# Mutating a minibinder against a BLUF domain protein

The target is a Rhodospirillales protein containing a blue light sensing, FAD-binding BLUF domain.

Target sequence: MLRCIGYVSDMVNIDNAKNDIANIIASAAAFNDKNNITGIMAYYDGCVLQIIEGESHVIGELYERIGKDSRHRDLVRIYDAEIERRSFDGWKMALVNIDDMPKEVRSSCINFMKNNLSNSPSRDDQYDEIKALIHGFSMNLVIDKFFSNQI

Starting binder sequence: MAKIEMEPGKIVITYGDKSVILNFDENNKITKESRDDFIDFLHDIFDDITPDEFYDFEKELEKKIKKQSQ

In silico complex, binder last:
């Protein structure tokens, strides 16, 4: 059974965030490759949003380990659902550029990362918004796939 | 449904009333100008194309790009 968990967190050392993000991506990609996990990371102003996909048991264990990582804090799970297929197949851990996304999708992503959900509707409406975000991320990755890898 | 047509030196993509052209240079690589046009196209269809349609579109486009580069 495939499962998707989405979560947001804050980087502990904002001044070193570029190096920490690169190291997190490299470590996550290696671990995810061994464990058949796919996912993406978005970064904005010291905040991180991640979405991970894989076998339900494996995803649950990974999320527990992520909660113990000292490089970030204030971890909040914003999405946890069974899925029929992967949205990020072939991406062990991609860093998405949210500036390339539709304006509404970019704004939604920033709102989740900044915890600006104060006027948020029900949990079902949050999940629908995150599904739209996942759709936007998958479209963004197609750009990288075809324009970065054509050589 | 998105439609993808191959022509000499280019790929023409259509979804509804929206379209984009991916041009290939003399090295059989997609031009950088086409990248910006493609991003605009994706933004234009975002609200209308479903995830299932987009999945099929991506797989078909990958095949066409490989064939054009051969």
């Amino acid at each position: 059974m495939l499962r998707c968990i989405g979560y947001v967190s804050d980087m502990v050392n904002i001044d070193n965030a570029k190096n920490d993000i690169a190291n997190i991506i490299a470590s996550a990609a290696a671990f995810n490759d061994k464990n058949n996990i796919t996912g993406i990371m978005a970064y904005y102003d010291g905040c991180v949003l991640q979405i991970i996909e894989g076998e339900s048991h494996v995803i649950g264990e990974l999320y527990e380990r992520i909660g113990k990582d000292s490089r970030h804090r204030d971890l909040v799970r914003i999405y946890d659902a069974e899925i029929e297929r992967r949205s990020f197949d072939g991406w062990k851990m991609a860093l998405v550029n949210i500036d390339d996304m539709p304006k509404e999708v970019r704004s939604s992503c920033i709102n989740f990362m900044k915890n600006n959900l104060s006027n948020s509707p029900s949990r079902d409406d949050q999940y629908d918004e995150i599904k739209a975000l996942i759709h936007g991320f998958s479209m963004n990755l197609v750009i990288d796939k075809f324009f970065s890898n054509q050589i | 449904m998105a439609k993808i047509e191959m022509e000499p030196g280019k790929i023409v993509i259509t979804y509804g009333d929206k379209s984009v052209i991916l041009n290939f240079d003399e090295n059989n690589k997609i031009t950088k100008e086409s990248r910006d046009d493609f991003i605009d196209f994706l933004h234009d269809i975002f609200d209308d194309i479903t995830p299932d349609e987009f999945y099929d579109f991506e797989k078909e486009l990958e095949k066409k790009i490989k064939k054009q580069s051969q």

All structures and outcomes here are computed predictions, plausible but untested by experiment.

1. Would you expect L61->R to help the binder engage the target? No, it should hinder engagement severely compared with the reference, the best design so far, which for now is the starting sequence. L61, on the binder's second helix, rests against the target's F146. With arginine there, the model cannot place the binder reliably. A charged side chain is probably a poor partner for this aromatic ring.

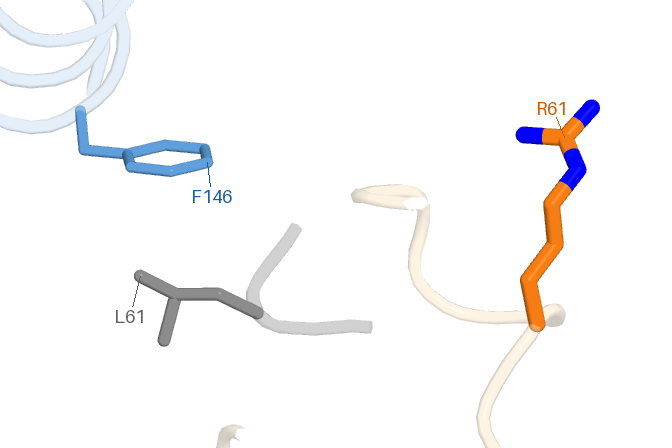
L61->R beside the target's F146, overlaid on the reference pose, with the old side chain gray, the new one orange and target residues blue. Throughout, dashed lines are the polar contacts of just the one model drawn; a bond that most other predictions lack is treated as absent in the text.

2. In the model, does P51->Y tighten or loosen the complex? It loosens it. P51, early in the second helix, sits against the target's H135. Tyrosine gives up that contact, instead hydrogen bonding to the backbone of the target's R86 and touching S87. The new contacts apparently cannot replace a compact proline seated on the histidine.

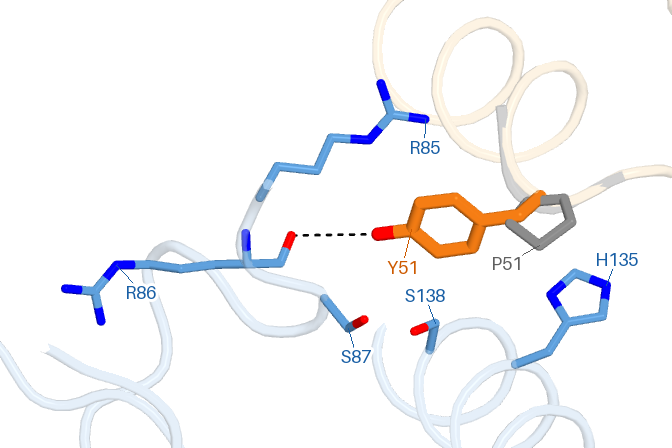
P51->Y with the target's R85, R86, S87, H135 and S138.

3. Is the R35->L variant predicted to bind more strongly than the reference? No, more weakly. R35, on the first helix, forms a salt bridge with the target's D100 and lies against I143 and F147. Leucine keeps F147 and reaches F146, but loses D100 and I143, and the binder's F38 also leaves I143. A more hydrophobic side chain does not seem to be enough here.

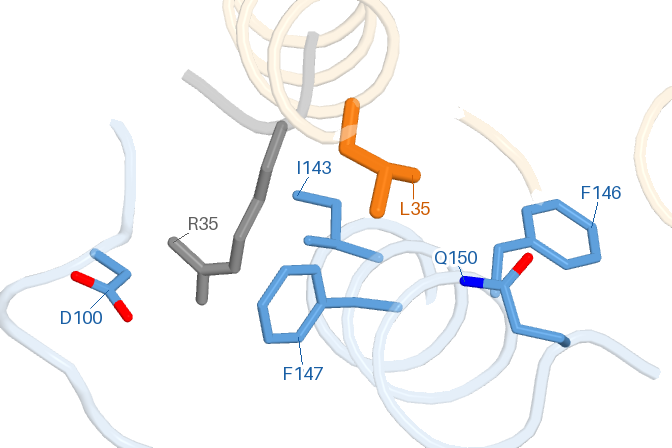
R35->L with the target's D100, I143, F146, F147 and Q150.

4. Is predicted binding worse after S34->F? No, it is about the same. S34, on the first helix, only grazes the target's F147, and so does the phenylalanine. The larger ring finds no real packing partner, and the reference keeps its serine.

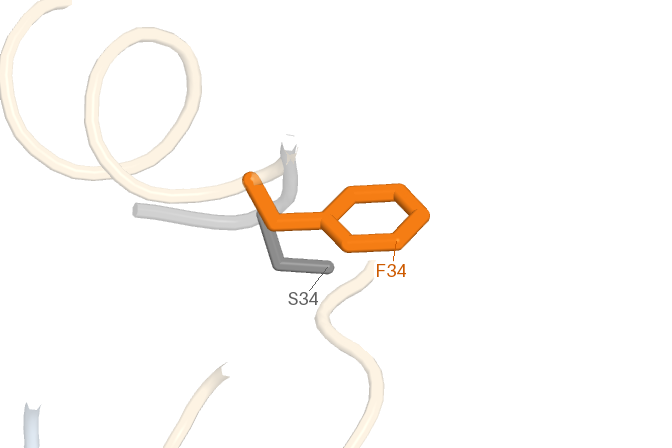
S34->F, with no target residue close enough to be drawn.

5. Should we expect H43->K to help engagement? No, it should be a major setback. H43, on the first helix, hydrogen bonds to the backbone of the target's D100 and fits against M101 and P102. The lysine variant has no dependable docking position. Lysine can donate hydrogen bonds too, but its flexible chain probably cannot reproduce the way a flat ring bonds and packs at once.

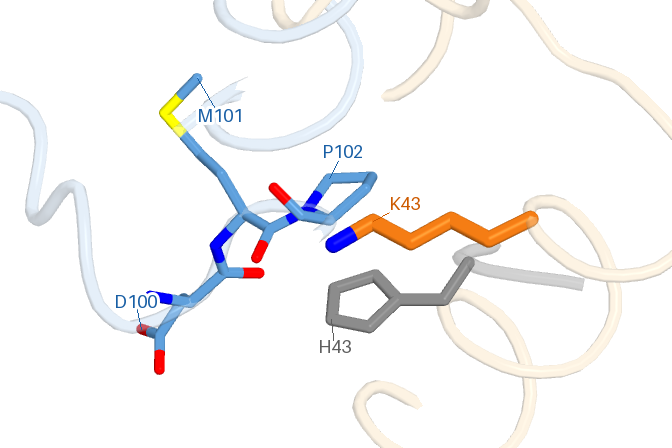
H43->K overlaid on the reference pose, with the target's D100, M101 and P102.

6. Does P51->A tighten or loosen the modelled complex? It loosens it. Alanine only brushes the target's H135 and R85, where proline made solid contact with H135, and a new contact between the binder's K29 and the target's Q150 does not rescue it. With both a larger and a smaller residue faring worse, proline's particular shape, and perhaps its rigidity, seems to matter.

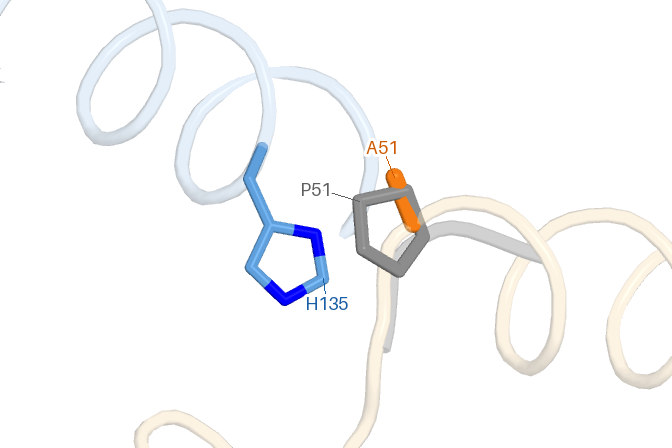
P51->A with the target's H135.

7. Do L42->M and P51->R together give a stronger predicted binder? No, a weaker one. L42, on the first helix, touches the target's M139 and I143, while methionine keeps only M139. Arginine at 51 trades H135 for a hydrogen bond to the target's S87, and the binder's K29 again meets Q150. The result fits the earlier proline replacements, but either mutation could contribute.

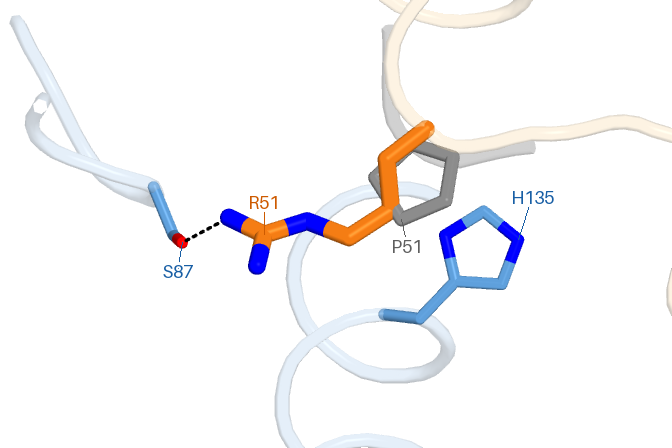
P51->R with the target's S87 and H135.

8. Does the model bind the target less well after E62->A? No, about equally well. E62, on the second helix, pairs with the target's K145 and touches F146. Alanine loses the salt bridge but keeps F146, and the K29 contact with Q150 reappears. The bridge looks dispensable, perhaps because the binder's E58 also pairs with K145. The reference stays as it is.

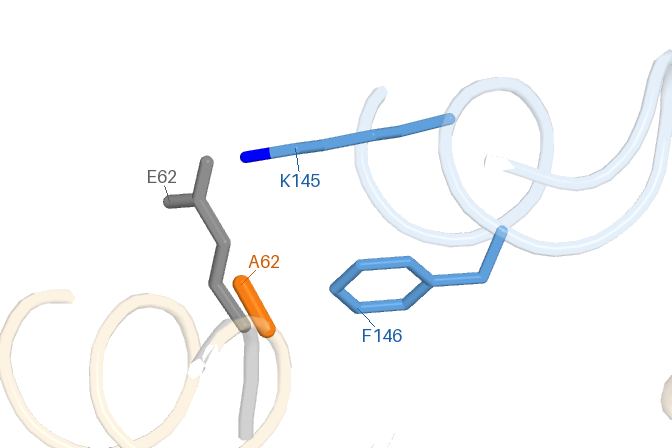
E62->A with the target's K145 and F146.

9. Would you expect P51->S with E58->P to help engagement? No, the pair should hinder it badly. The model finds no trustworthy pose, where the reference has P51 on the target's H135 and E58 against V142, F146 and K145. Proline in the middle of the second helix removes a backbone hydrogen bond donor and may distort it, though the loss of P51 could share the blame.

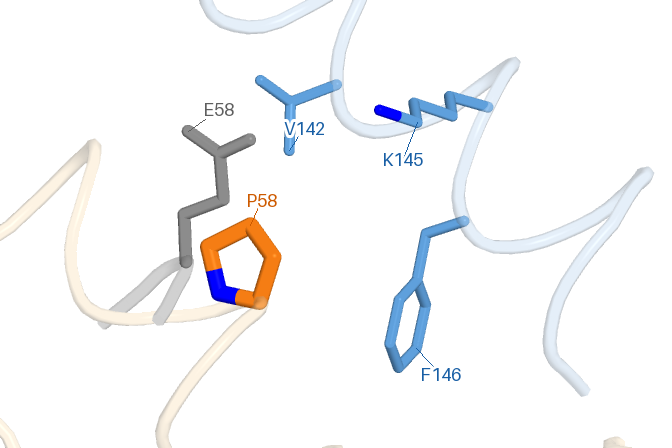
E58->P with the target's V142, K145 and F146.

10. In the model, do R35->E and E62->D tighten or loosen the complex? Neither, so they are not kept. Aspartate at 62 preserves both the salt bridge to the target's K145 and the contact with F146. Glutamate at 35 loses D100 and I143, holding only F147. Tolerating this charge reversal suggests that the D100 bridge is not essential, and the contacts do not explain why this pair fares better than leucine at 35.

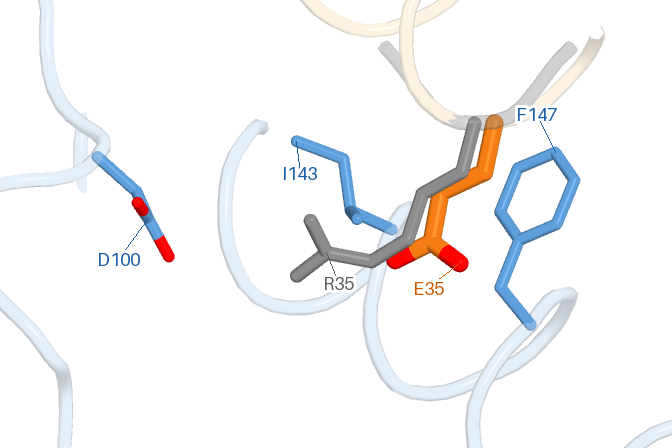
R35->E with the target's D100, I143 and F147.

11. Is a variant with F38->L and F54->H predicted to be stronger than the reference? No, weaker. F38, on the first helix, spans the target's V142, I143 and F147, but leucine reaches only I143. On the second helix, histidine at 54 keeps H135 and M139, loses V142, and both touches S138 and hydrogen bonds to its backbone. Reduced hydrophobic cover around V142 is a plausible cause, though the two mutations cannot be separated.

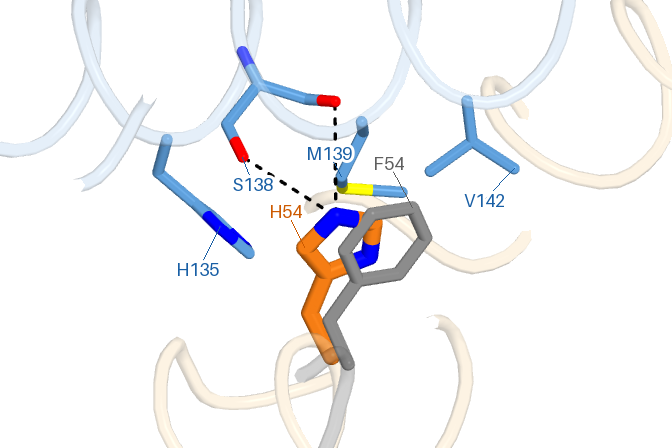
F54->H with the target's H135, S138, M139 and V142.

12. Is predicted binding worse after I30->L? No, it is better, and this variant becomes the reference. I30 lies in the loop before the first helix, against the target's F147. Leucine touches both F146 and F147, and the binder's S34 now settles against F147 too. Moving the side chain's branch farther from the backbone may let this loop fit the aromatic patch more closely.

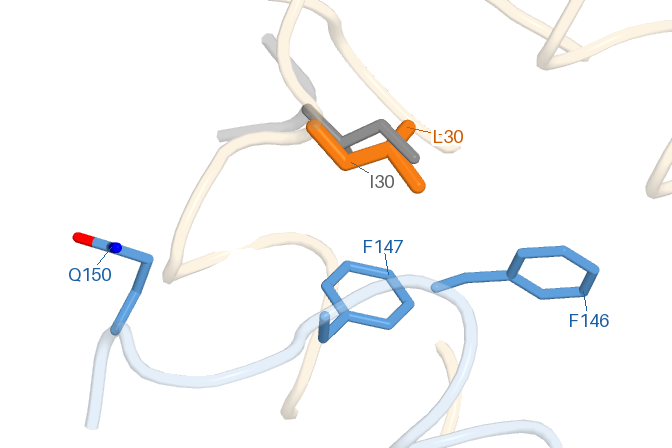
I30->L with the target's F146, F147 and Q150.

13. Should F46->Y be expected to help engagement? No, engagement seems unaffected, and F46 stays. This first-helix ring nestles among the target's P102, V105, H135, G136 and M139. Tyrosine keeps all but G136 and adds a hydrogen bond to the backbone of A132. The bond may merely repay the cost of taking a hydroxyl out of water.

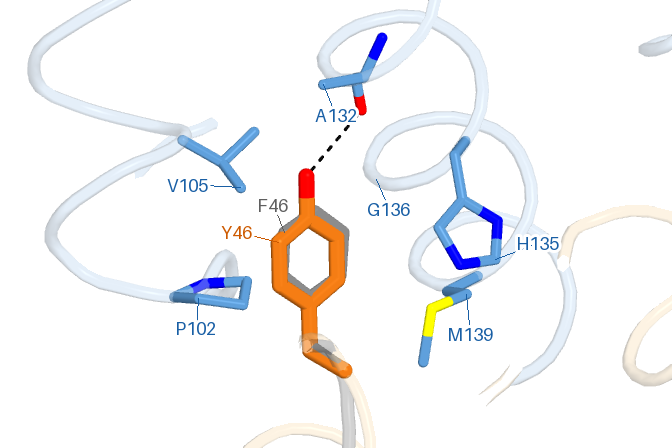
F46->Y with the target's P102, V105, A132, H135, G136 and M139.

14. Does E7->Q tighten or loosen the modelled complex? Neither. Position 7 is on the binder's first strand, and neither glutamate nor glutamine makes lasting contact with the target. Removing this charge offers no apparent gain, and the mutation is dropped.

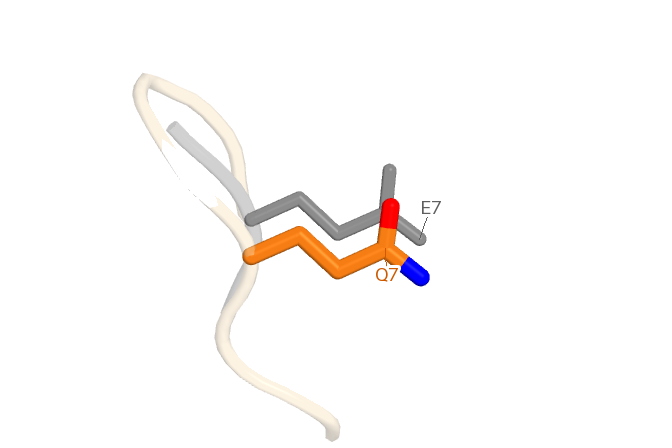
E7->Q, with no target residue near enough to be drawn.

15. Do L22->H and I45->A make a stronger predicted binder? No, a far weaker one, with no reliable placement on the target. L22, on the third strand, only skims the target's F147, and I45, on the first helix, only skims M139. Such light contacts hardly explain the result. One or both residues may support the binder's own core, which a polar ring or a much smaller side chain could upset.

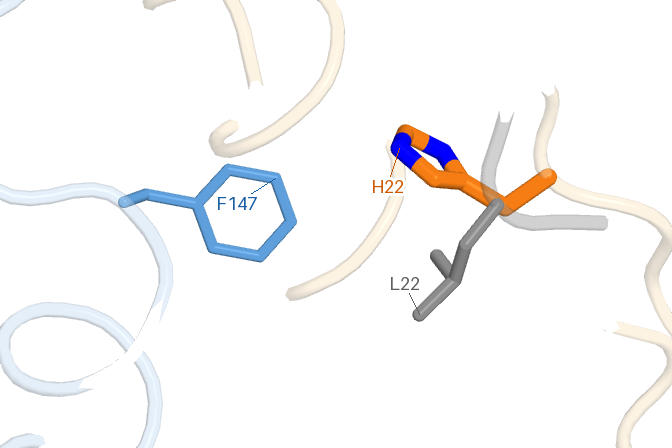
L22->H overlaid on the reference pose, with the target's F147.

16. Is the binder predicted to do worse after R35->N? Yes, it does worse. The short, neutral asparagine keeps the target's F147 but loses D100 and I143. Yet glutamate lost the same contacts without a penalty when paired with E62->D, so those losses are not a complete explanation. Arginine remains a sound choice for reasons the contacts only partly reveal.

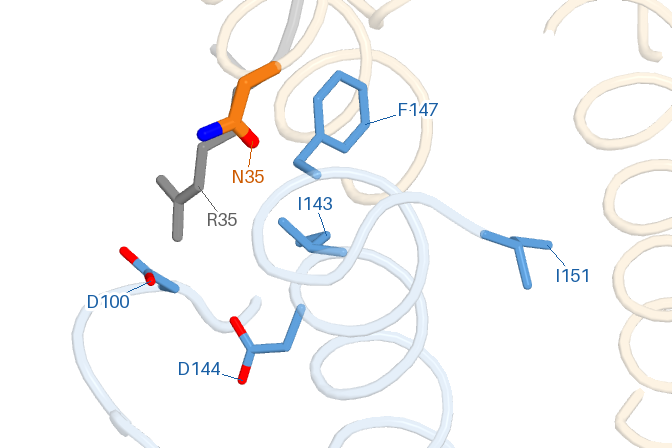
R35->N with the target's D100, I143, D144, F147 and I151.

17. Would you expect L61->I to help engagement? No, it should make little difference, and L61 stays. Isoleucine rests on the target's F146 just as leucine does. Elsewhere, the binder's R35 gains a salt bridge to D144 and F38 reaches F146, while E62 stops packing against K145. Set beside the arginine variant, this suggests that hydrophobic character matters more than exact shape at 61.

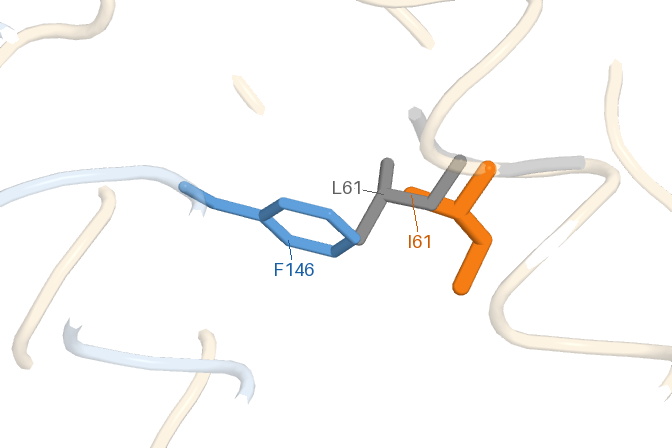
L61->I with the target's F146.

18. In the model, do T50->S and F54->L tighten or loosen the complex? They tighten it, and both enter the reference. Position 50, in the loop between the helices, only grazes the target's H135 with either residue. Leucine at 54 keeps H135, M139 and V142 and adds S138. The binder's R35 also gains a bridge to D144, and E58 gains packing against K145 and F146. Leucine may let the second helix seat better while staying hydrophobic, but neither mutation is tested alone.

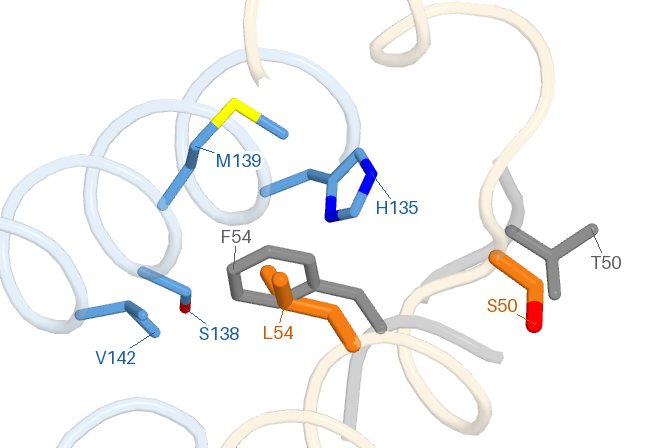
F54->L and T50->S with the target's H135, S138, M139 and V142.

19. Is the L30->M variant a stronger predicted binder than the reference? No, it is much weaker. L30 lies against the target's F147 in the current reference, and with methionine the model no longer settles on a convincing complex. Isoleucine, leucine and methionine are all hydrophobic, so shape probably matters here, with a branched side chain preferred to a long, flexible one.

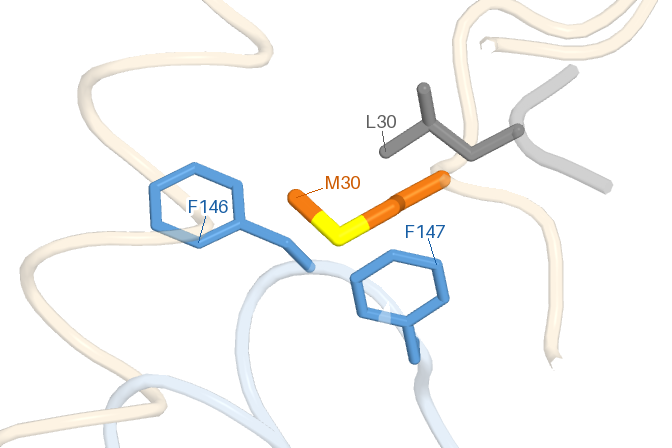
L30->M overlaid on the reference pose, with the target's F146 and F147.

The best design overall is variant 18, which carries I30->L, T50->S and F54->L. It has a confidently modelled interface and is predicted to bind far better than the starting design.

Final binder sequence: MAKIEMEPGKIVITYGDKSVILNFDENNKLTKESRDDFIDFLHDIFDDISPDELYDFEKELEKKIKKQSQ

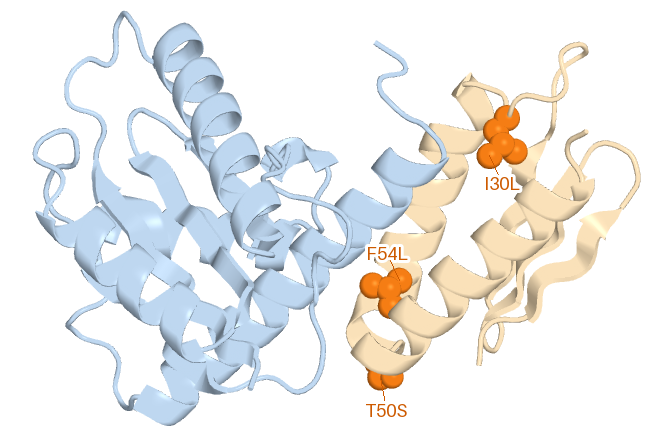
The whole final complex, with the target pale blue, the binder pale orange and the side chains that differ from the start as orange spheres.

So what does this target want from a binder? The predictions favor close hydrophobic packing along its helical stretch from H135 to F146 and onto the adjoining F147. On the binder, that means leucine at 30 against F147 and leucine or isoleucine at 61 against F146. An aromatic ring at 46, either phenylalanine or tyrosine, fills the site between P102 and M139. F38, L42 and L54 cover M139, V142 and I143 between them, although the evidence for each comes from paired mutations.

Around this patch, the predictions favor histidine at 43 against the target's D100 to P102 segment and proline at 51 against H135. In the final model, the binder's R35 pairs with D100 and D144, D52 with R85, and E58 and E62 with K145. Of these, the bridge from 62 appears optional, and R35 does better than leucine or asparagine without its charge looking essential.

The changes to avoid are arginine at 61, lysine at 43, methionine at 30 and replacing P51. Paired mutations also argue for caution with proline in the middle of the second helix and with disturbing L22 and I45. Variants that gain a hydrogen bond are not predicted to bind better here, and the modelled improvements come with small changes in side chain shape that preserve the hydrophobic contacts.